# A minibinder for the flagellar protein FlgN

Our target was the flagellar protein FlgN from Eubacteriales, possibly just one domain of it. The site was a helical face, where leucines and other greasy side chains lay among arginines, and the binder was a small protein of three helices.

Target sequence: MEALELQQALALEKRMYTLLNEAFDISKQLAEAIERGDQVAIRILLSMRREPLENLRKVRHALEEQRDALAPAQARQLAELLNGAAAVGKEEERLAEQVALNGRLLKQIVELDRILNQKLGGEKSLYHKKLDTGPSG

Starting binder: MSRSESLERLRRFGRDFGIPPEIVERAEREFEEIFERHGDDSDTVLELFLLRLFAEAELAARR

Computed backbone of the complex, before any changes:
């Protein structure tokens, strides 16, 4: 792959890292809000998380556009690197490192959000009881 | 919100984000399982699930 194509992909993967951290930080705040049962804070934080998620969509799209513009062999090579293949040369090393860093962060996001889904499920009867004992109850 | 409405929002998310259909279908089954356990708080669960869905789709592409 040419150096310009590697630099473009690296810039996009670095932007993904920034956006994933923004989303992850909000998920950590969600964990605190869930622990205290703050339904209003939970809704606000989830709404805030939509923006980094929408921007992640744009990054994913930009990477696909880059691959679509490449000749088939180069597109395959880029796809392999973005999917975690080891760098075969020094030119690819920075991209491969950033991809690995993003993969680790993605795993942390999945694990935390899975836990939060379970915690929300465990609190549904508490939220339900609060609603039942409100003004009508 | 109904299960039906939540599933449509999940499918729309999958289409809007270009997530492969097989990953969306798996996510639908997981969502239904969580919804069965958690009842009518599906809006909050769905919103939390969307980032996880994105992240799982990205990880699935990696080997």

Nothing here was measured: every structure was computed, and every verdict on binding came from a prediction about the interface. Each variant was built on the current lead and compared with it. Throughout, the changed residues belong to the binder, and the partners they touch belong to the target.

## The first loop and the L120 end

We began with P20D, in a loop where the proline had no steady hold on the target. If this change was made, the prediction went, the binder would bind better. The aspartate found no steady partner either, although binder I34 now packed against target N117. Any benefit was probably indirect, and this variant became the current lead.

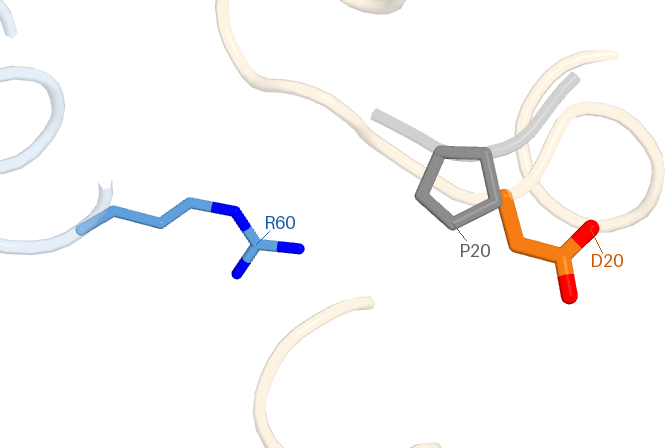
P20D near target R60, with the old side chain gray, the new one orange and target residues blue. Throughout, dashed lines are the polar contacts of just the one model drawn; the text goes by what most predictions agree on, which may be fewer bonds.

Next came H38A with L48V. H38, in helix 2, lay against L120 and G121 and hydrogen-bonded to the G121 backbone; L48, in helix 3, packed among L46, L116, N117 and L120. After these changes, the binder was predicted to bind tighter. Alanine gave up the hydrogen bond, while valine kept the leucine's partners and added D113. Smaller side chains may have let the helices settle closer, though neither change could be credited alone. Both were carried forward.

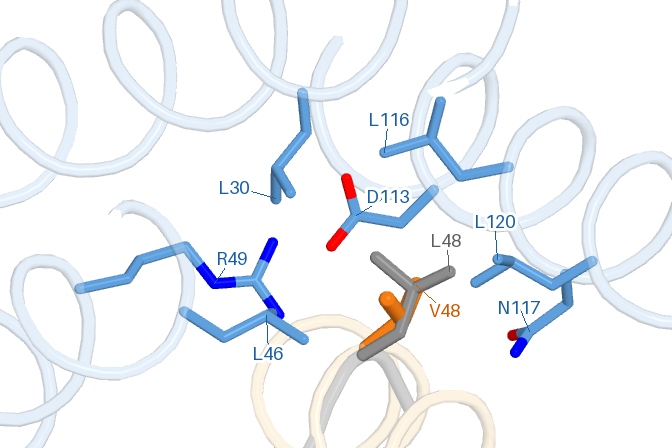
L48V among target L30, L46, R49, D113, L116, N117 and L120.

## Around L53 and its neighbors

L50V changed a helix 3 leucine that only grazed L53. Once it was introduced, the design became a weaker binder in the model. Valine grazed L53 too, so the contacts offered no explanation; its poorer fit to a helix was one possibility.

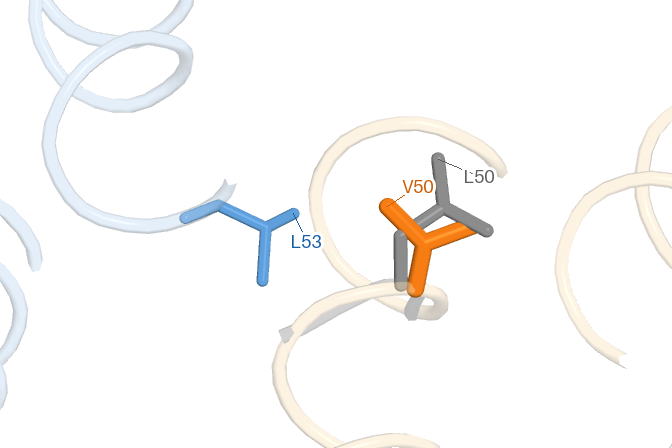
L50V beside target L53.

Then we had F17W with F54Q. F17, in helix 1, rested on L53 and R57, and F54, in helix 3, on L53 and L56. With this pair, predicted affinity dropped sharply. Tryptophan left L53 and lay against L56, R57 and R60, while glutamine put a polar group against the leucines. Either could have spoiled this greasy patch.

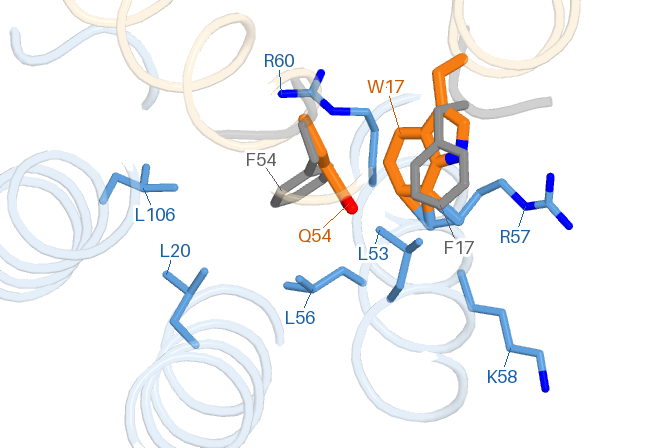
F17W and F54Q with target L53, L56, R57 and R60.

Another variant combined F13Y and E47N. F13, in helix 1, packed on L53; E47, in helix 3, leaned on L46 and formed a salt bridge with R50. If both were made, the binder was expected to bind far worse. The pose shifted, tyrosine hardly reached L53, and neutral asparagine lost both the salt bridge and L46. Two footholds seemed to have slipped together.

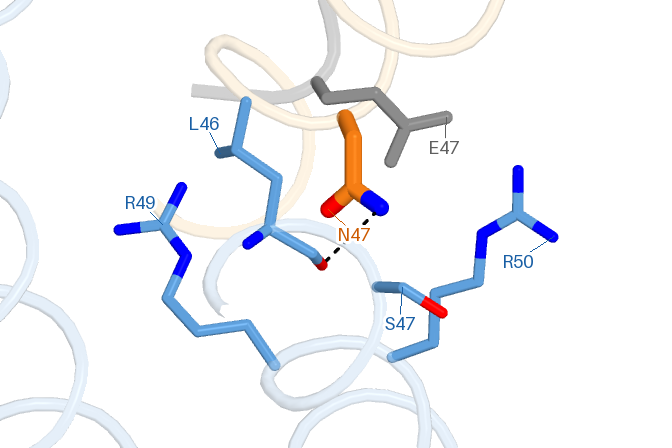
E47N with target L46, R49 and R50.

F54Y came with A61K. F54 covered L53 and L56, and A61, late in helix 3, hydrogen-bonded through its backbone to N83. After these changes, the modelled binder bound tighter. Tyrosine kept both leucines, and lysine made a salt bridge with E64, despite the like charge of R60 nearby. Keeping the ring while adding a charge pair plausibly helped, and this variant became the current lead.

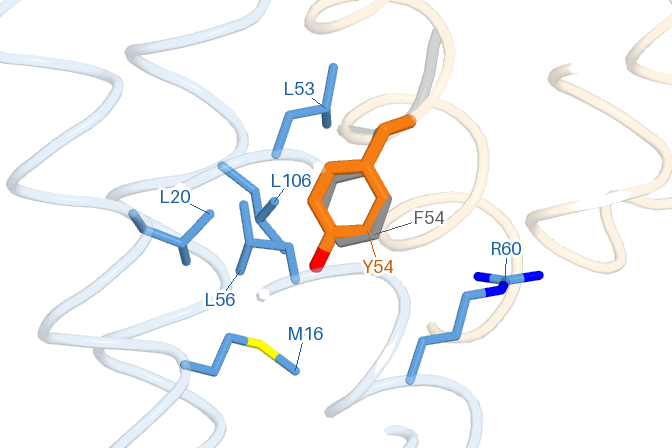
F54Y with target L20, L53, L56, R60 and L106.

F17H, on its own, replaced the ring that lay on L53 and R57. Once it was introduced, the design was predicted to be a weaker binder. Histidine held R57 and the backbone hydrogen bond to R60 but let go of L53, perhaps being too small and polar for that leucine.

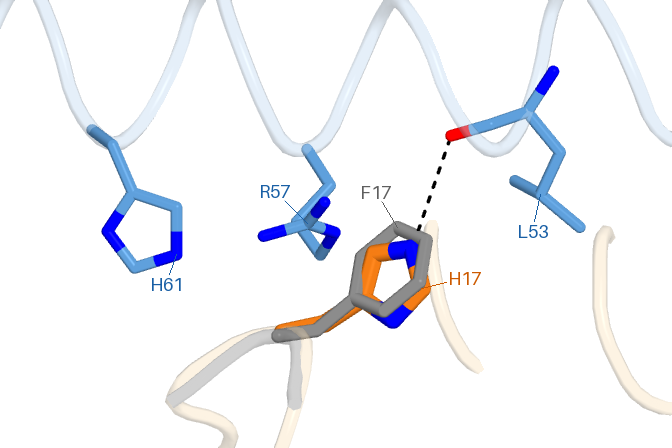
F17H with target L53, R57 and H61.

F17Q put an amide in place of that same ring. In this case, computed affinity decreased. Glutamine lay along R57 and R60, but L53 was again released, and binder G18 lost its backbone hydrogen bond to R60. Touching the arginines apparently could not replace covering the leucine.

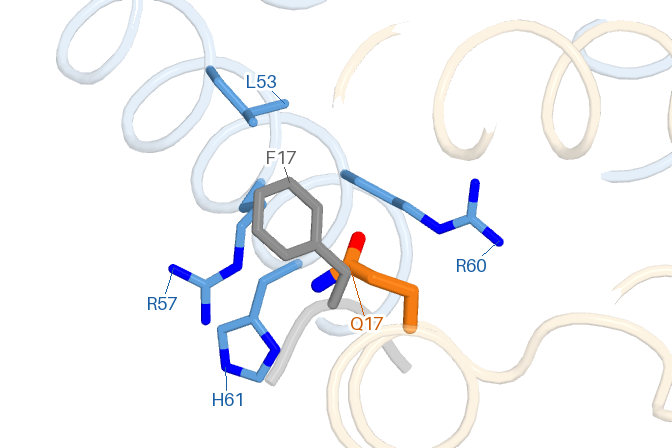
F17Q with target L53, R57, R60 and H61.

## From Q39 and R50 across to L120

D41H changed a loop aspartate that only brushed Q39 and L120. If it was made, the binder was predicted to bind about equally well. Histidine merely brushed L120, so there was probably little to gain or lose, and the current lead stayed.

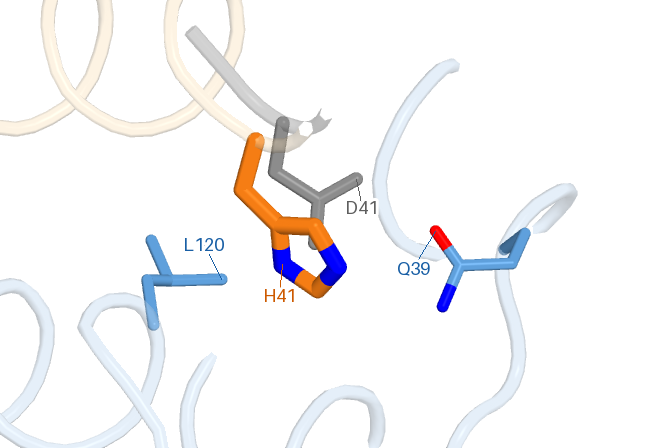
D41H near target Q39 and L120.

Then came E47D with A55L. E47 spanned L46 and R50, while A55, also in helix 3, sat just short of packing on L106, I109 and V110. After this pair, the binder was expected to bind far more loosely. Aspartate kept the salt bridge but lost L46 and the backbone hydrogen bond to R49; leucine packed on I109 and V110. The shorter acid may have lacked reach, or the larger leucine may have wedged the helix away.

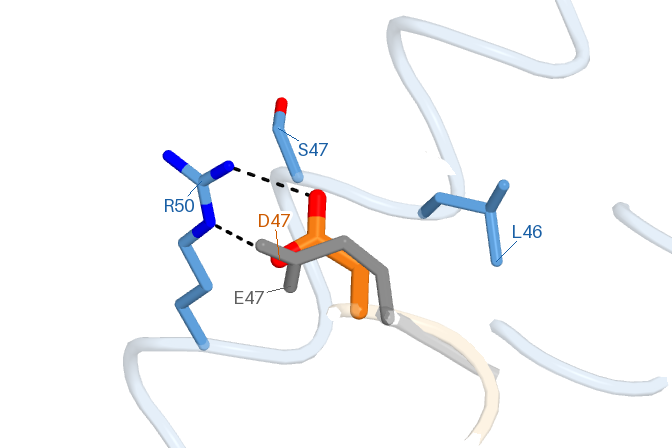
E47D with target L46, S47 and R50.

I34V and E47I changed the helix 2 isoleucine on N117 and that same glutamate between L46 and R50. Once they were introduced, the design became a much weaker predicted binder. Valine touched L120 instead, and the new isoleucine packed on R49, with no charge to offer R50. Binder F13 and F17 both came off L53, suggesting that the disturbance had spread.

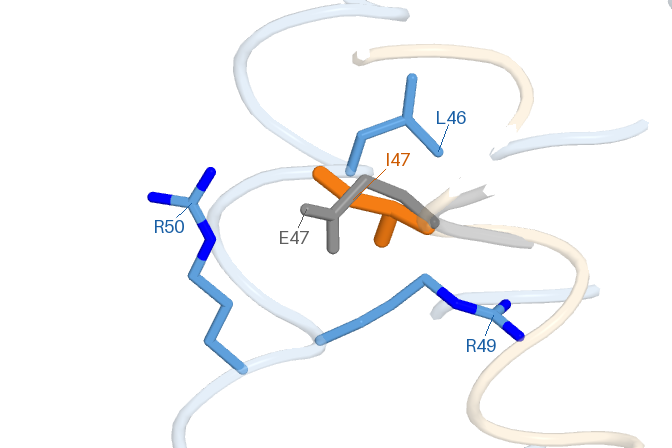
E47I with target L46, R49 and R50.

## The face around N117

R37Y came with V48I. R37, in helix 2, rested on G121, and V48 sat among L46, D113, L116, N117 and L120. With these changes, predicted affinity stayed about where it was. Tyrosine added S125, and isoleucine gained L30 but lost L46 and L120. The trades may have balanced, and neither was carried forward.

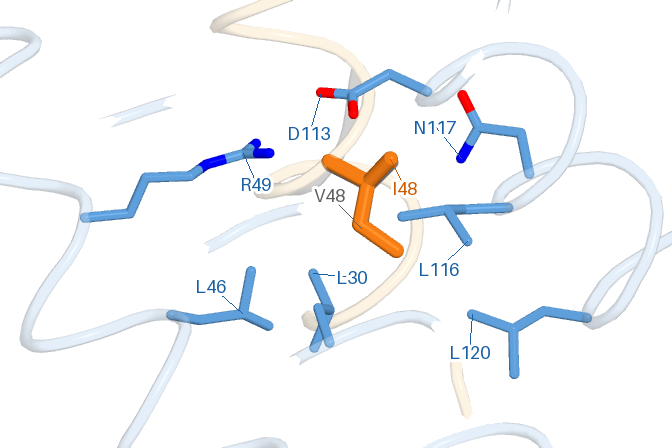
V48I among target L30, L46, R49, D113, L116, N117 and L120.

F49Y and A57V changed two helix 3 residues that skimmed N117 and R60, respectively. If both were made, the model had the binder binding worse. The new side chains stayed just as peripheral, but binder G18 lost its bond to R60 and binder R52 came off V110. The cause was unclear from the contacts.

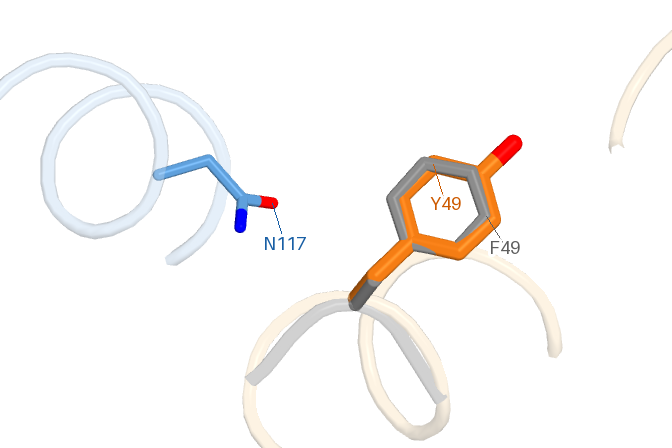
F49Y beside target N117.

## Helix 1 and R57

F13L and F17S replaced both helix 1 rings on L53, the second of which also touched R57. After these changes, binding was predicted to be far looser. Leucine moved to R57, and serine kept only the backbone hydrogen bond to R60. Binder Y54 picked up contacts with both arginines, but that apparently did not make up for uncovering L53.

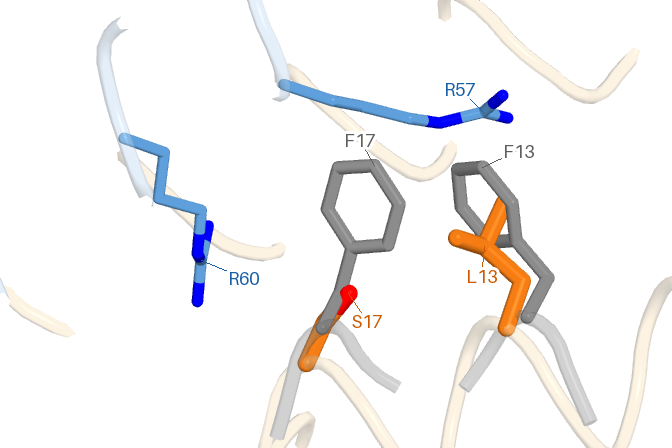
F17S and F13L with target R57 and R60, the old binder laid onto the new pose.

## The middle of helix 3

R52Y replaced an arginine that packed on V110, D113 and R114 and hydrogen-bonded to N117. Once it was introduced, the design was neither clearly tighter nor weaker in the prediction. Tyrosine kept V110 and R114 but lost the other partners. Removing a positive charge beside target R114 may have offset that loss. The current lead kept its arginine.

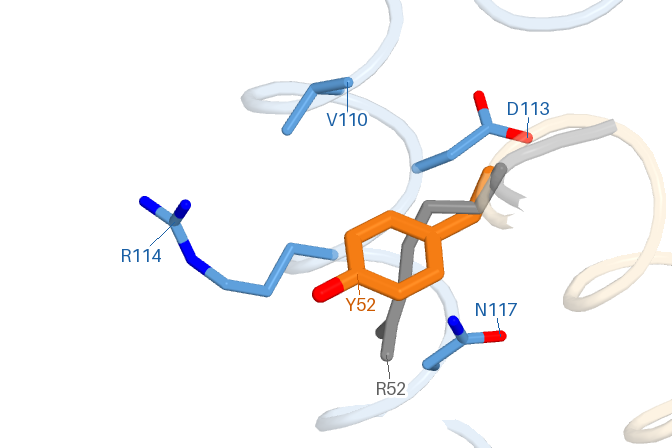
R52Y with target V110, D113, R114 and N117.

D41N came with L51S. D41 brushed Q39 and L120, whereas L51 nestled among A23, R49, L53 and I109. With this pair, computed affinity fell steeply. Asparagine bonded to the L120 backbone, and serine to R49 and D113. Those new hydrogen bonds probably could not pay for emptying a largely greasy pocket, although the serine was not tested alone.

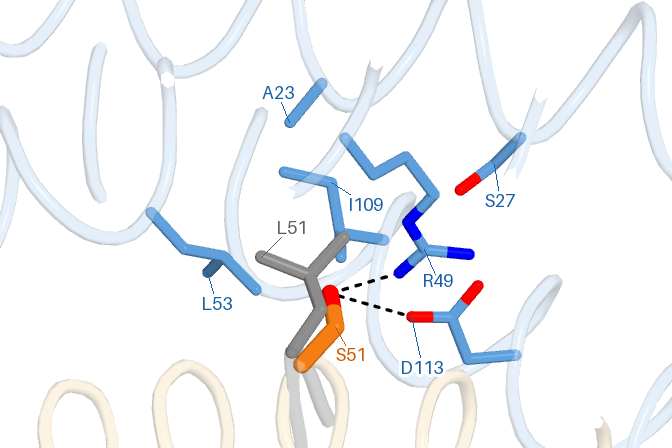
L51S with target A23, S27, R49, L53, I109 and D113.

L51Y and Y54V changed that pocket leucine and the ring over L53 and L56. If both were made, the binder was expected to bind far worse. Y51 kept the leucine's partners, but valine no longer reached L56, and binder V48 lost its backbone bond to R49. Crowding at one position, a gap at the other, or both could have been responsible.

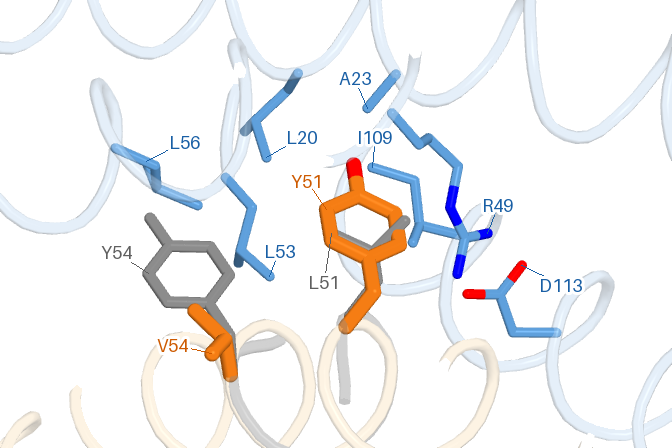
L51Y and Y54V with target A23, R49, L53, L56 and I109.

## Either side of R60

F17H was also paired with K61A, changing the ring on L53 and R57 and the lysine that bridged to E64. After these changes, the modelled binder bound far more loosely. Histidine again missed L53, and alanine only brushed N83. The drop exceeded that with F17H alone, suggesting that the lysine's salt bridge mattered.

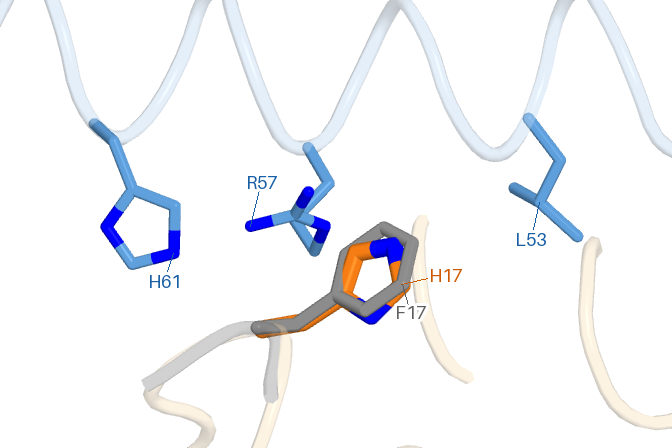
F17H with target L53, R57 and H61.

## What FlgN asked of a binder

The best design carried P20D, H38A, L48V, F54Y and A61K. It was predicted to bind far better than the starting design, with a confidently modelled interface.

Final binder: MSRSESLERLRRFGRDFGIDPEIVERAEREFEEIFERAGDDSDTVLEVFLLRLYAEAELAKRR

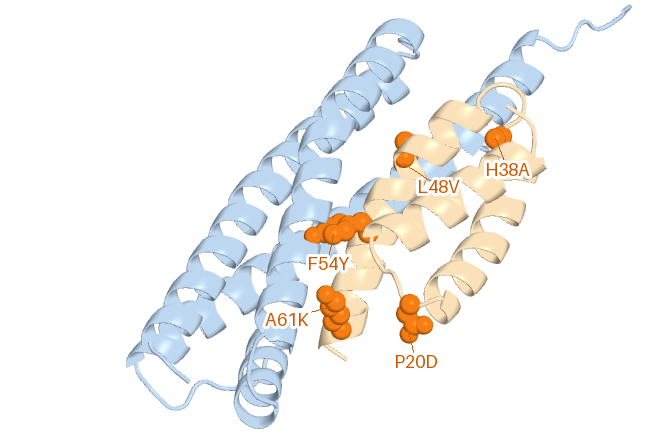
The whole final complex, with the target pale blue, the binder pale orange and side chains that differ from the start as orange spheres.

So what did the predictions favor? At the center, they favored greasy cover for target L53 and L56: phenylalanines at binder positions 13 and 17, an aromatic ring at 54, and leucine at 51 reaching A23 and I109. Toward target L116 and L120, they favored a compact aliphatic residue at binder position 48, alongside alanine at 38. At the edges, they favored a glutamate at binder position 47, long enough to span target L46 and R50, and a lysine at 61 for target E64. Binder positions 37, 41 and 52 tolerated the alternatives seen in the neutral variants.

The predictions argued against uncovering target L53, making binder position 51 much smaller or larger, and shortening or neutralizing E47, though much of that evidence came from paired changes. New hydrogen bonds did not rescue variants that had lost this central packing.